# Editing a minibinder against a HigA2-like protein

Our target is a HigA2-like helix-turn-helix domain-containing protein from Acinetobacter.

Target sequence: MSKIDTQIRHITQPTDNIFADLGLEDAGNLKKEADALANAKLALTRVVADWVQENHFKQEEAAEILGVSRPRLSDAINAKISKFTLDALVTMVSKTGHSITISITN

Starting binder: SYLEEQIELFLSELEKKGLASSKQVKVKRKYLRGRLKENAKNPENYKNLLFHIKMAIEVVRFIRQ

Backbone model:
């Protein structure tokens, strides 16, 4: 990365590696960890969104079943994953009646 | 702002986990505040930077060490 041109004009992109931009050691693995976390959260929000759509729930009805406020449910359905911990999403999905199994692939 | 608070939390976590020295944190703070200034002009860019910082905090705080 050229040090001459990048810092003042940088517009943050979804694929950026903030750890690398800061010069941290192991930045590639840190980015992989962040991506894995984001992907796990996205998968869980998709389950919630699909569950609401498949059952034709109004958001208020679905929120009551999941034990969250309607704005909180809306955030989950719209995949606003930075607002959720993984624990919160797992709890929400468990209340949809789904069983969660984790698979590690090579 | 909320993003400023998250930047300070991130830098604190980097120092706690030994990923940056106190001297390095000062340099990184200046860099991130500069990114904040450039990205704050557009709400979408602000949200993108906030997303990256919040995910980074979670990785450093809970996954590392």
């Amino acid at each position: 990365m050229s040090k001459i041109d990048t810092q003042i004009r940088h517009i943050t992109q979804p694929t950026d590696n903030i750890f690398a931009d800061l010069g941290l050691e192991d930045a590639g693995n840190l980015k992989k960890e962040a991506d894995a976390l984001a992907n796990a959260k996205l998968a869980l929000t998709r389950v919630v969104a699909d569950w609401v759509q498949e059952n034709h729930f109004k958001q208020e009805e679905a929120a009551e079943i999941l034990g969250v406020s309607r704005p909180r449910l809306s955030d989950a359905i719209n995949a606003k994953i930075s607002k959720f911990t993984l624990d919160a999403l797992v709890t929400m999905v468990s209340k949809t009646g789904h069983s969660i199994t984790i698979s590690i692939t090579n | 702002s909320y993003l400023e608070e998250q930047i300070e939390l991130f830098l604190s976590e980097l120092e706690k986990k030994g990923l940056a020295s106190s001297k390095q944190v000062k340099v990184k703070r200046k860099y991130l505040r500069g990114r904040l200034k450039e990205n704050a002009k557009n709400p979408e860019n602000y949200k993108n930077l906030l997303f990256h910082i919040k995910m980074a905090i979670e990785v450093v705080r809970f996954i590392r060490q």

Every structure and binding effect here comes from computation, not experiment.

## Glu38→Lys and Glu58→Lys

Our first reference is the starting binder. Its Glu38, in helix 2, touches target Ile8; its Glu58, in helix 3, touches target Leu37 and forms a salt bridge with Lys41.

Think of this mutant as a large predicted downgrade to binding. Lys38 shifts to target His10. Lys58 hydrogen-bonds to the target's Phe84 backbone but sits near Lys41, probably turning attraction into repulsion.

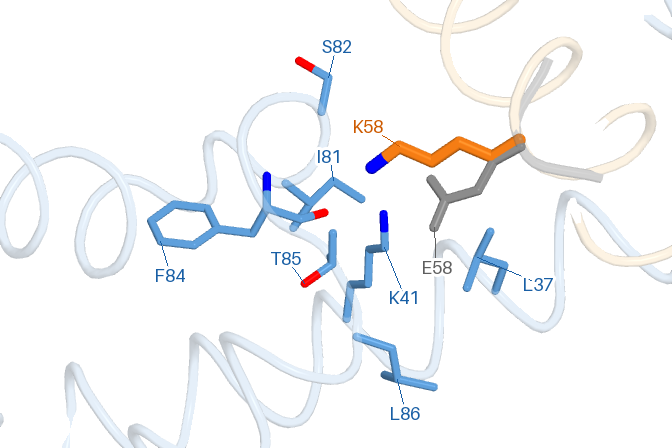
Glu58→Lys near target Leu37, Lys41 and Phe84, with the old side chain gray, the new one orange and the target blue. Here and below, any dashes link polar atoms that lie close in one sampled model; some don't hold up in repeat predictions, and the text doesn't count them.

## Glu38→Val and Val59→Leu

Again we replace Glu38, beside target Ile8. Val59, in helix 3, nestles against target Phe19, Glu33 and Ala34.

What we model here appears to impair binding severely. Val38 touches target Arg9, and Leu59 additionally reaches Leu30. Leucine may crowd this site, though the contacts don't explain the loss.

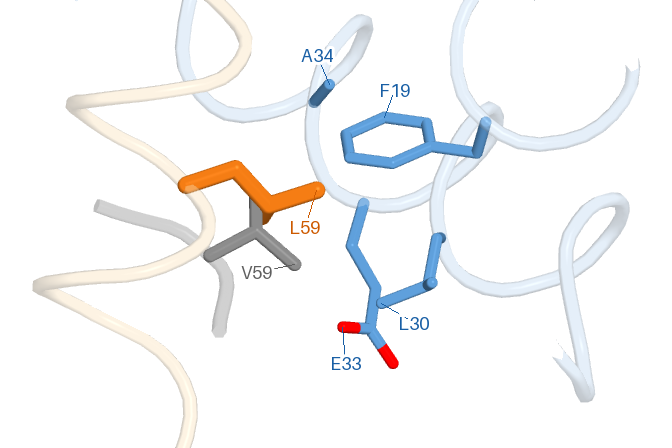
Val59→Leu among target Phe19, Leu30, Glu33 and Ala34.

## Phe51→Met and Ala56→Pro

In helix 3, Phe51 rests on target Ile81, and Ala56 on target Phe19.

With these edits, binding is expected to weaken. Met51 finds no lasting partner. Pro56 adds target Ile18, but proline lacks the amide hydrogen a helix needs and may distort it.

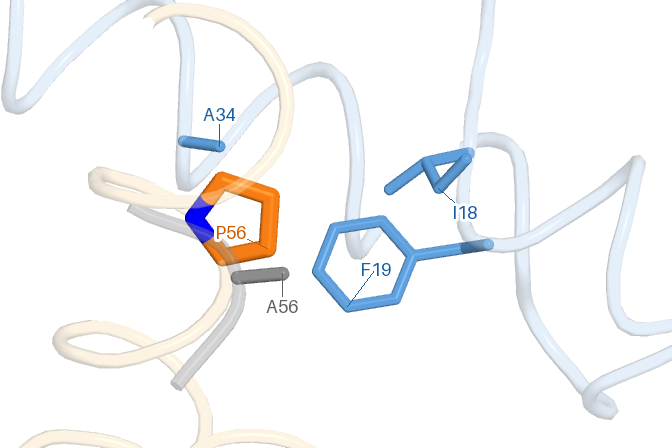
Ala56→Pro near target Ile18, Phe19 and Ala34.

## Phe10→Arg and Glu58→Val

Phe10, in helix 1, contacts target Phe19 and Leu22, while Glu58 pairs with target Lys41.

Think of these as a major downgrade in predicted binding. No reliable bound arrangement emerges. Putting charge against a hydrophobic patch and removing a salt bridge could both contribute.

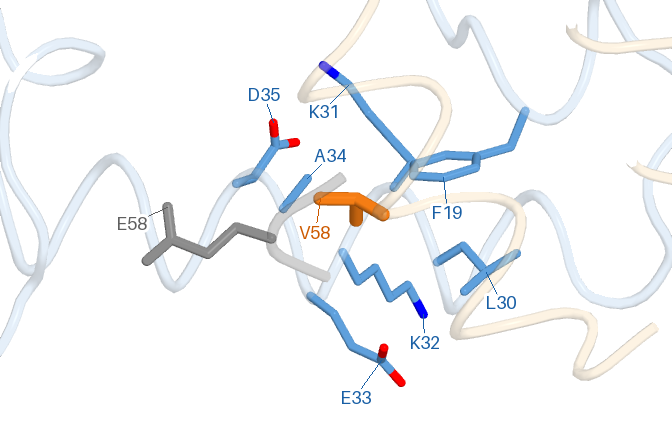
Glu58→Val laid onto the reference's pose, with target Phe19, Leu30, Glu33 and Ala34.

## Tyr31→Trp and Asn39→Lys

In helix 2, Tyr31 lies against target Asp21 and Leu22, and Asn39 hydrogen-bonds to target His10 and Thr12.

The modeled pair appears to impair binding. Trp31 loses Leu22. Lys39 gains a salt bridge to target Asp16, perhaps a poor trade for asparagine's hydrogen bonds.

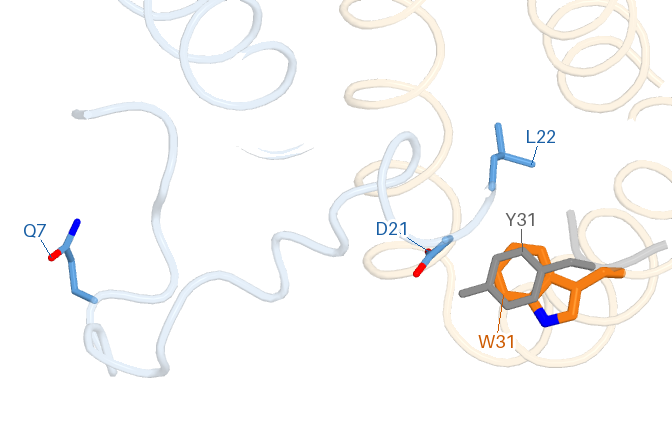
Tyr31→Trp near target Gln7, Asp21 and Leu22.

## Lys23→Glu and Tyr31→Ile

Lys23, in helix 2, has no regular target partner; Tyr31 touches target Asp21 and Leu22.

When we apply these, predicted binding strengthens, and this mutant becomes the reference. Glu23 stays off the interface. Ile31 keeps Leu22 and reaches target Gln7 and Ile8, while binder Arg35 now hydrogen-bonds to Gln7. The compact side chain may let the target's first helix settle closer.

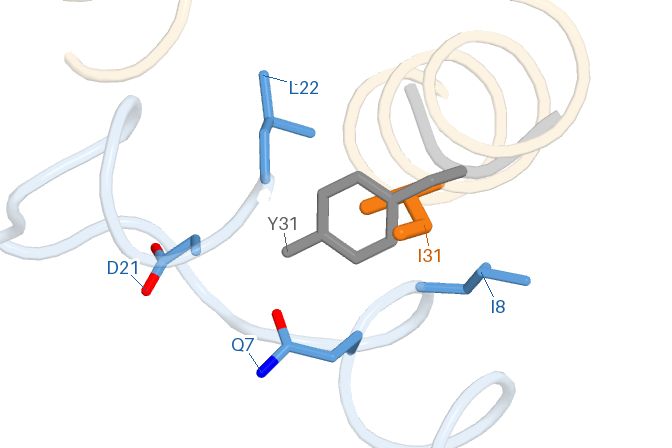
Tyr31→Ile among target Gln7, Ile8, Asp21 and Leu22.

## Leu14→Phe and Lys30→Trp

Leu14, in helix 1, meets target Leu24. Lys30, in helix 2, meets target Ile8.

Think of this as a steep predicted downgrade. Both rings keep those partners, and Trp30 adds target Ile4, but binder Ile31 loses target Leu22. Extra bulk may disturb the fit.

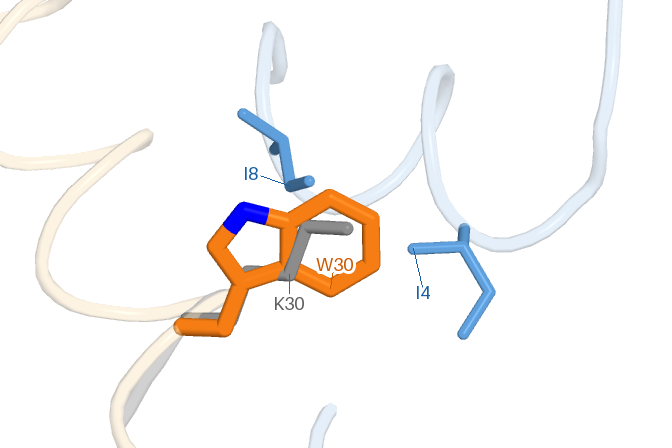
Lys30→Trp beside target Ile4 and Ile8.

## Asn45→His and Phe51→Tyr

In helix 3, Asn45 only grazes target Ile11, and Phe51 leans on target Ile81.

These modeled edits appear to enhance binding, so both enter the reference. His45 sits more fully against Ile11, and Tyr51 retains Ile81. Histidine's broader surface may help, though we cannot separate the edits.

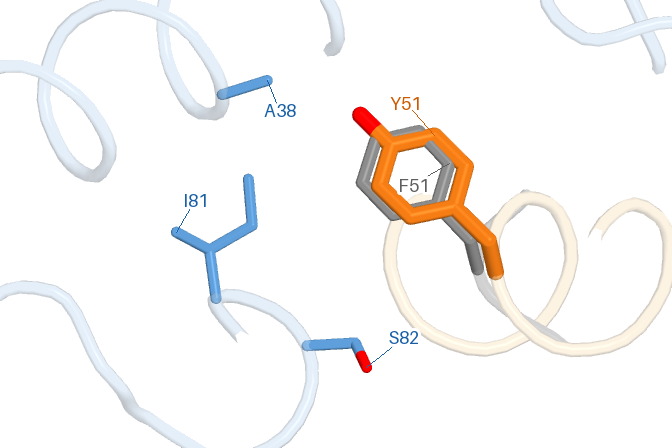
Phe51→Tyr near target Ala38, Ile81 and Ser82.

## Glu38→Arg and Lys54→Glu

Glu38 now touches target Arg9. Lys54, in helix 3, hydrogen-bonds to the backbone of target Ser82.

With this pair, we expect binding to weaken. Arg38 bonds to Arg9's backbone and reaches target Ile11; Glu54 bonds to target Ile81 and Ser82. Yet binder helix 1 loses contact with target Phe19 and Leu24, suggesting a costly shift.

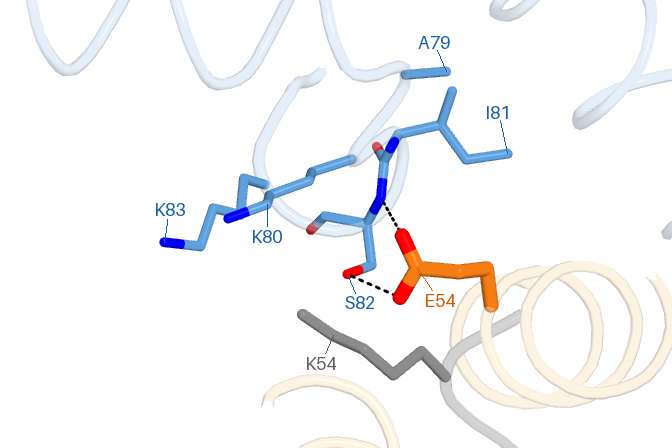
Lys54→Glu near target Lys80, Ile81 and Ser82.

## Phe10→Leu and Asn48→Val

Phe10 contacts target Phe19 and Leu22. Asn48, in helix 3, touches target Pro14 and hydrogen-bonds to the Thr12 backbone.

Think of these as roughly neutral for predicted binding; the reference stays. Leu10 just brushes Leu22. Val48 loses the hydrogen bond but lies along Thr12, Gln13 and Pro14, perhaps offsetting the losses.

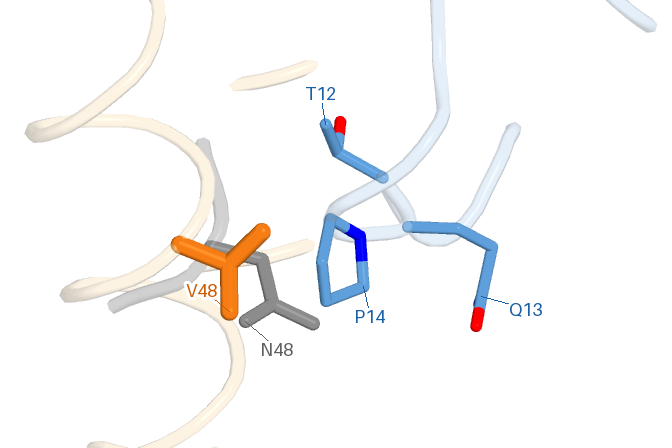
Asn48→Val along target Thr12, Gln13 and Pro14.

## Ile31→Tyr and His52→Gln

Ile31 contacts target Gln7, Ile8 and Leu22. His52, in helix 3, touches target Thr12, Asp16 and Ile18 and bonds to the Gln13 and Pro14 backbone.

In the model, this mutant appears to impair binding. Gln52 keeps those bonds but loses Thr12 and Ile18. Tyr31 gives up Gln7 and Ile8, plausibly undoing the earlier gain.

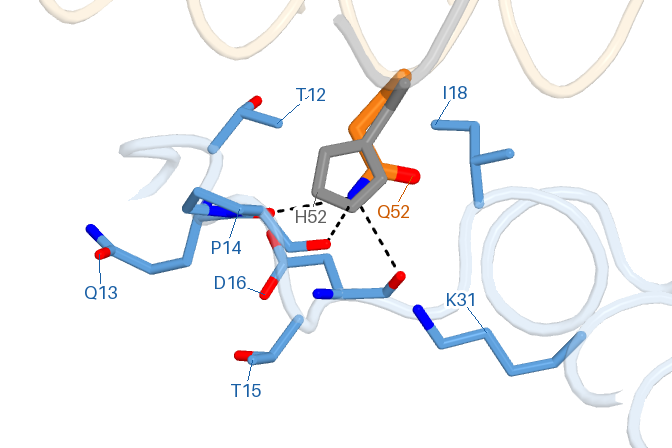
His52→Gln near target Gln13, Pro14 and Asp16.

## Arg35→Trp and Met55→Arg

Arg35, in helix 2, bonds to target Gln7 and forms a salt bridge with Asp21. Met55, in helix 3, covers target Leu37 and Ala38.

After these edits, binding is predicted to weaken. Trp35 spreads across more target surface but cannot pair charges. Arg55 trades its hydrophobic partners for target Ala34 and a salt bridge to Asp35. Each new residue may suit its site less well.

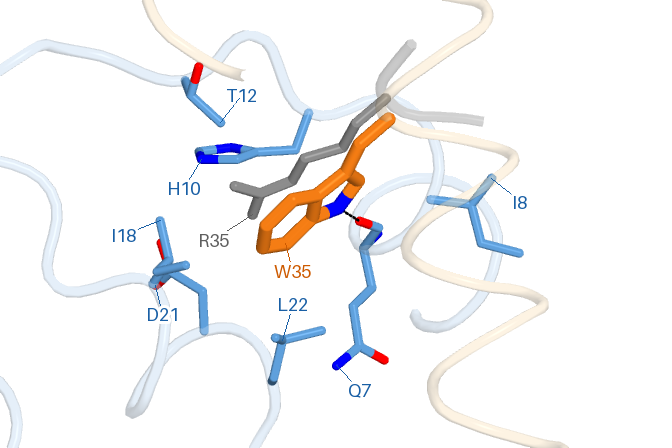
Arg35→Trp among target Gln7, His10, Ile18 and Asp21.

## Arg35→Lys and Arg64→Ile

Arg35 links target Gln7 and Asp21. Arg64, in the binder's tail, forms salt bridges with target Asp26 and Glu33.

Think of this as a large predicted downgrade. Ile64 makes no lasting contact. Lys35 keeps Asp21 but loses Gln7, possibly because it lacks arginine's branched array of hydrogen-bond donors.

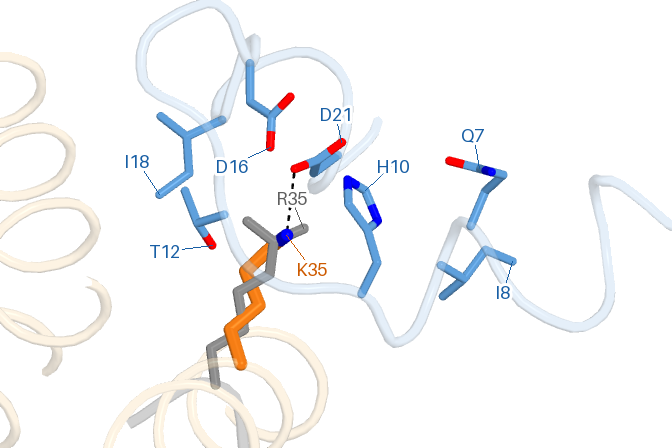
Arg35→Lys near target Gln7, Ile8 and Asp21.

## Glu38→Arg and Arg64→Pro

Glu38 touches target Arg9, and Arg64 pairs with target Asp26 and Glu33.

The modeled combination appears to enhance binding and becomes our reference. Arg38 again bonds to Arg9's backbone and reaches target Ile11, while Pro64 leaves the interface. The tail's salt bridges look dispensable, which casts suspicion on Lys35, and Arg38's presence here casts it on Glu54, in the earlier losses.

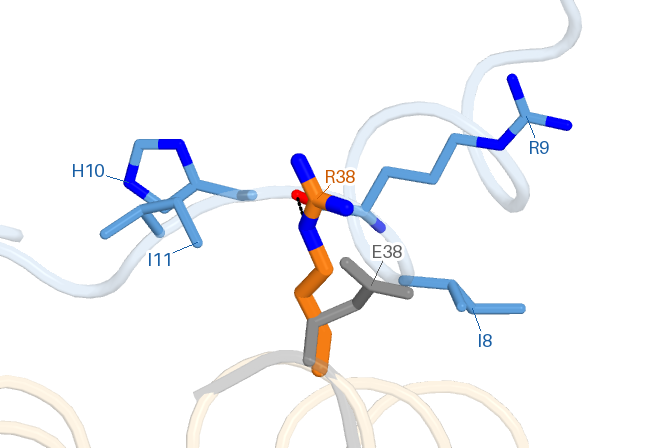
Glu38→Arg beside target Arg9 and Ile11.

## Ile31→Lys and Lys54→Tyr

Ile31 now contacts target Ile4, Gln7 and Leu22; Lys54 bonds to target Ser82.

With these applied, expected binding weakens sharply. The model finds no trustworthy bound arrangement. A charge between Ile4 and Leu22 is one plausible cause.

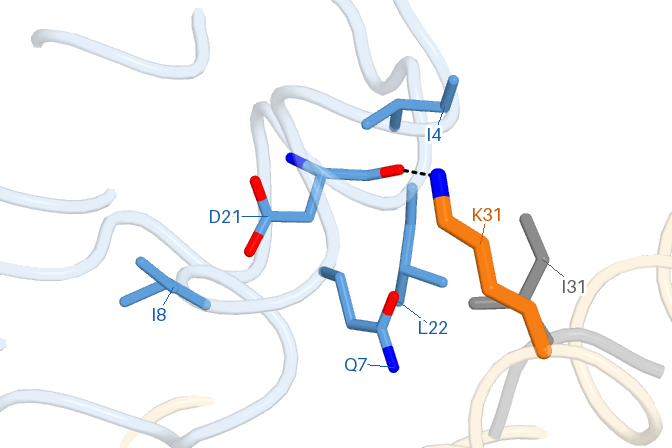
Ile31→Lys near target Ile4, Gln7 and Leu22.

## Lys54→Tyr and Glu58→Gln

Lys54 bonds to the backbone of target Ser82, and Glu58 pairs with target Lys41.

Think of this pair as a predicted downgrade. Tyr54 still touches Ser82 and Gln58 still touches target Leu37, but the hydrogen bond and salt bridge disappear, which likely explains the loss.

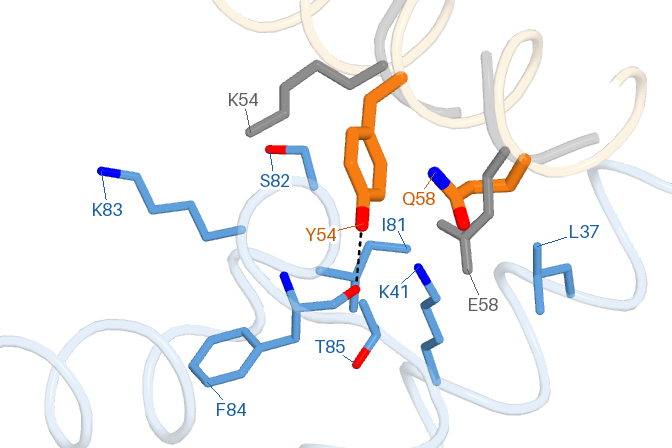
Lys54→Tyr and Glu58→Gln near target Leu37, Lys41 and Ser82.

## Ile31→Leu and Arg38→Gly

Ile31 meets target Ile4, Gln7 and Leu22, while Arg38 holds target Arg9 and Ile11.

What we model here appears to impair binding greatly. Leu31 keeps only Leu22, and Gly38 scarcely reaches the target. Both probably loosen the hold on the target's N-terminal stretch, and glycine may also destabilize helix 2.

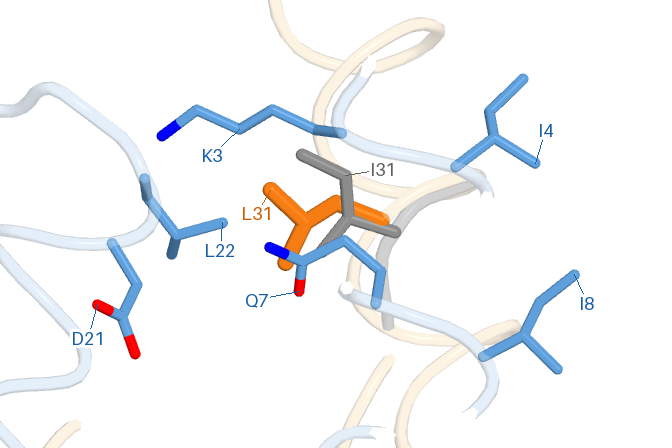
Ile31→Leu near target Ile4, Gln7 and Leu22.

## Leu32→Ile and Val59→Leu

Leu32, in helix 2, touches target Leu22; Val59 meets target Phe19, Glu33 and Ala34.

With these edits, predicted binding weakens greatly. Ile32 keeps Leu22 and Leu59 again adds target Leu30, but the binder loses contact with target Ile4. Both Leu59 mutants fare badly, suggesting crowding, though neither isolates it.

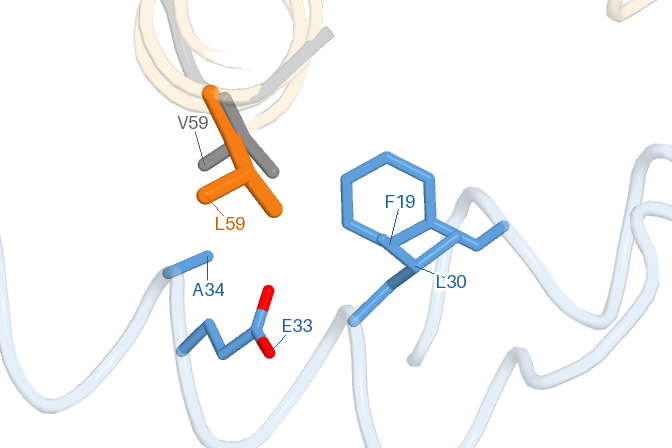
Val59→Leu against target Phe19, Leu30, Glu33 and Ala34.

## What this target wants

The best design carries Lys23→Glu, Tyr31→Ile, Glu38→Arg, Asn45→His, Phe51→Tyr and Arg64→Pro, and is predicted to bind far better than the start.

Final binder: SYLEEQIELFLSELEKKGLASSEQVKVKRKILRGRLKRNAKNPEHYKNLLYHIKMAIEVVRFIPQ

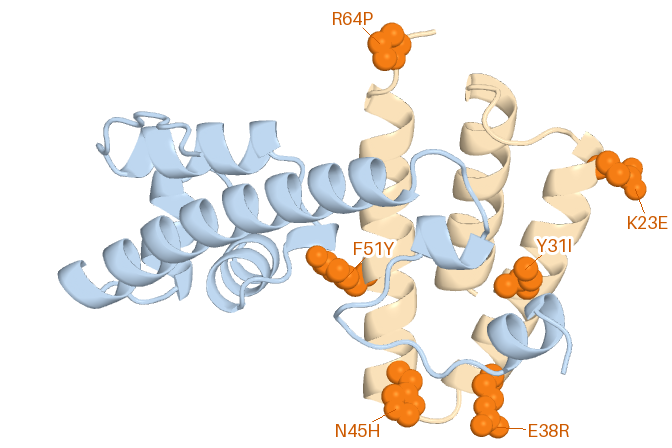
The final complex, with the target pale blue, the binder pale orange and the changed side chains as orange spheres.

Edits come in pairs, so individual preferences remain inferences. On binder helix 2, the predictions favor a compact, branched Ile31 between target Ile4 and Leu22, Arg35 linking target Gln7 and Asp21, and Arg38 and Asn39 hydrogen-bonding to the target backbone from Arg9 to Thr12.

On helix 3, they favor histidines at 45 and 52 along the target's Ile11 to Asp16 loop, and an aromatic ring at 51 against target Ile81. They also favor Lys54 at target Ser82, hydrophobic Met55 over target Leu37, acidic Glu58 facing target Lys41, and small Ala56 and Val59 beside target Phe19.

They disfavor charge at binder positions 10 and 31, proline within helix 3, and extra bulk at 14, 30 or 59. For this target, added contacts alone do not ensure better predicted binding.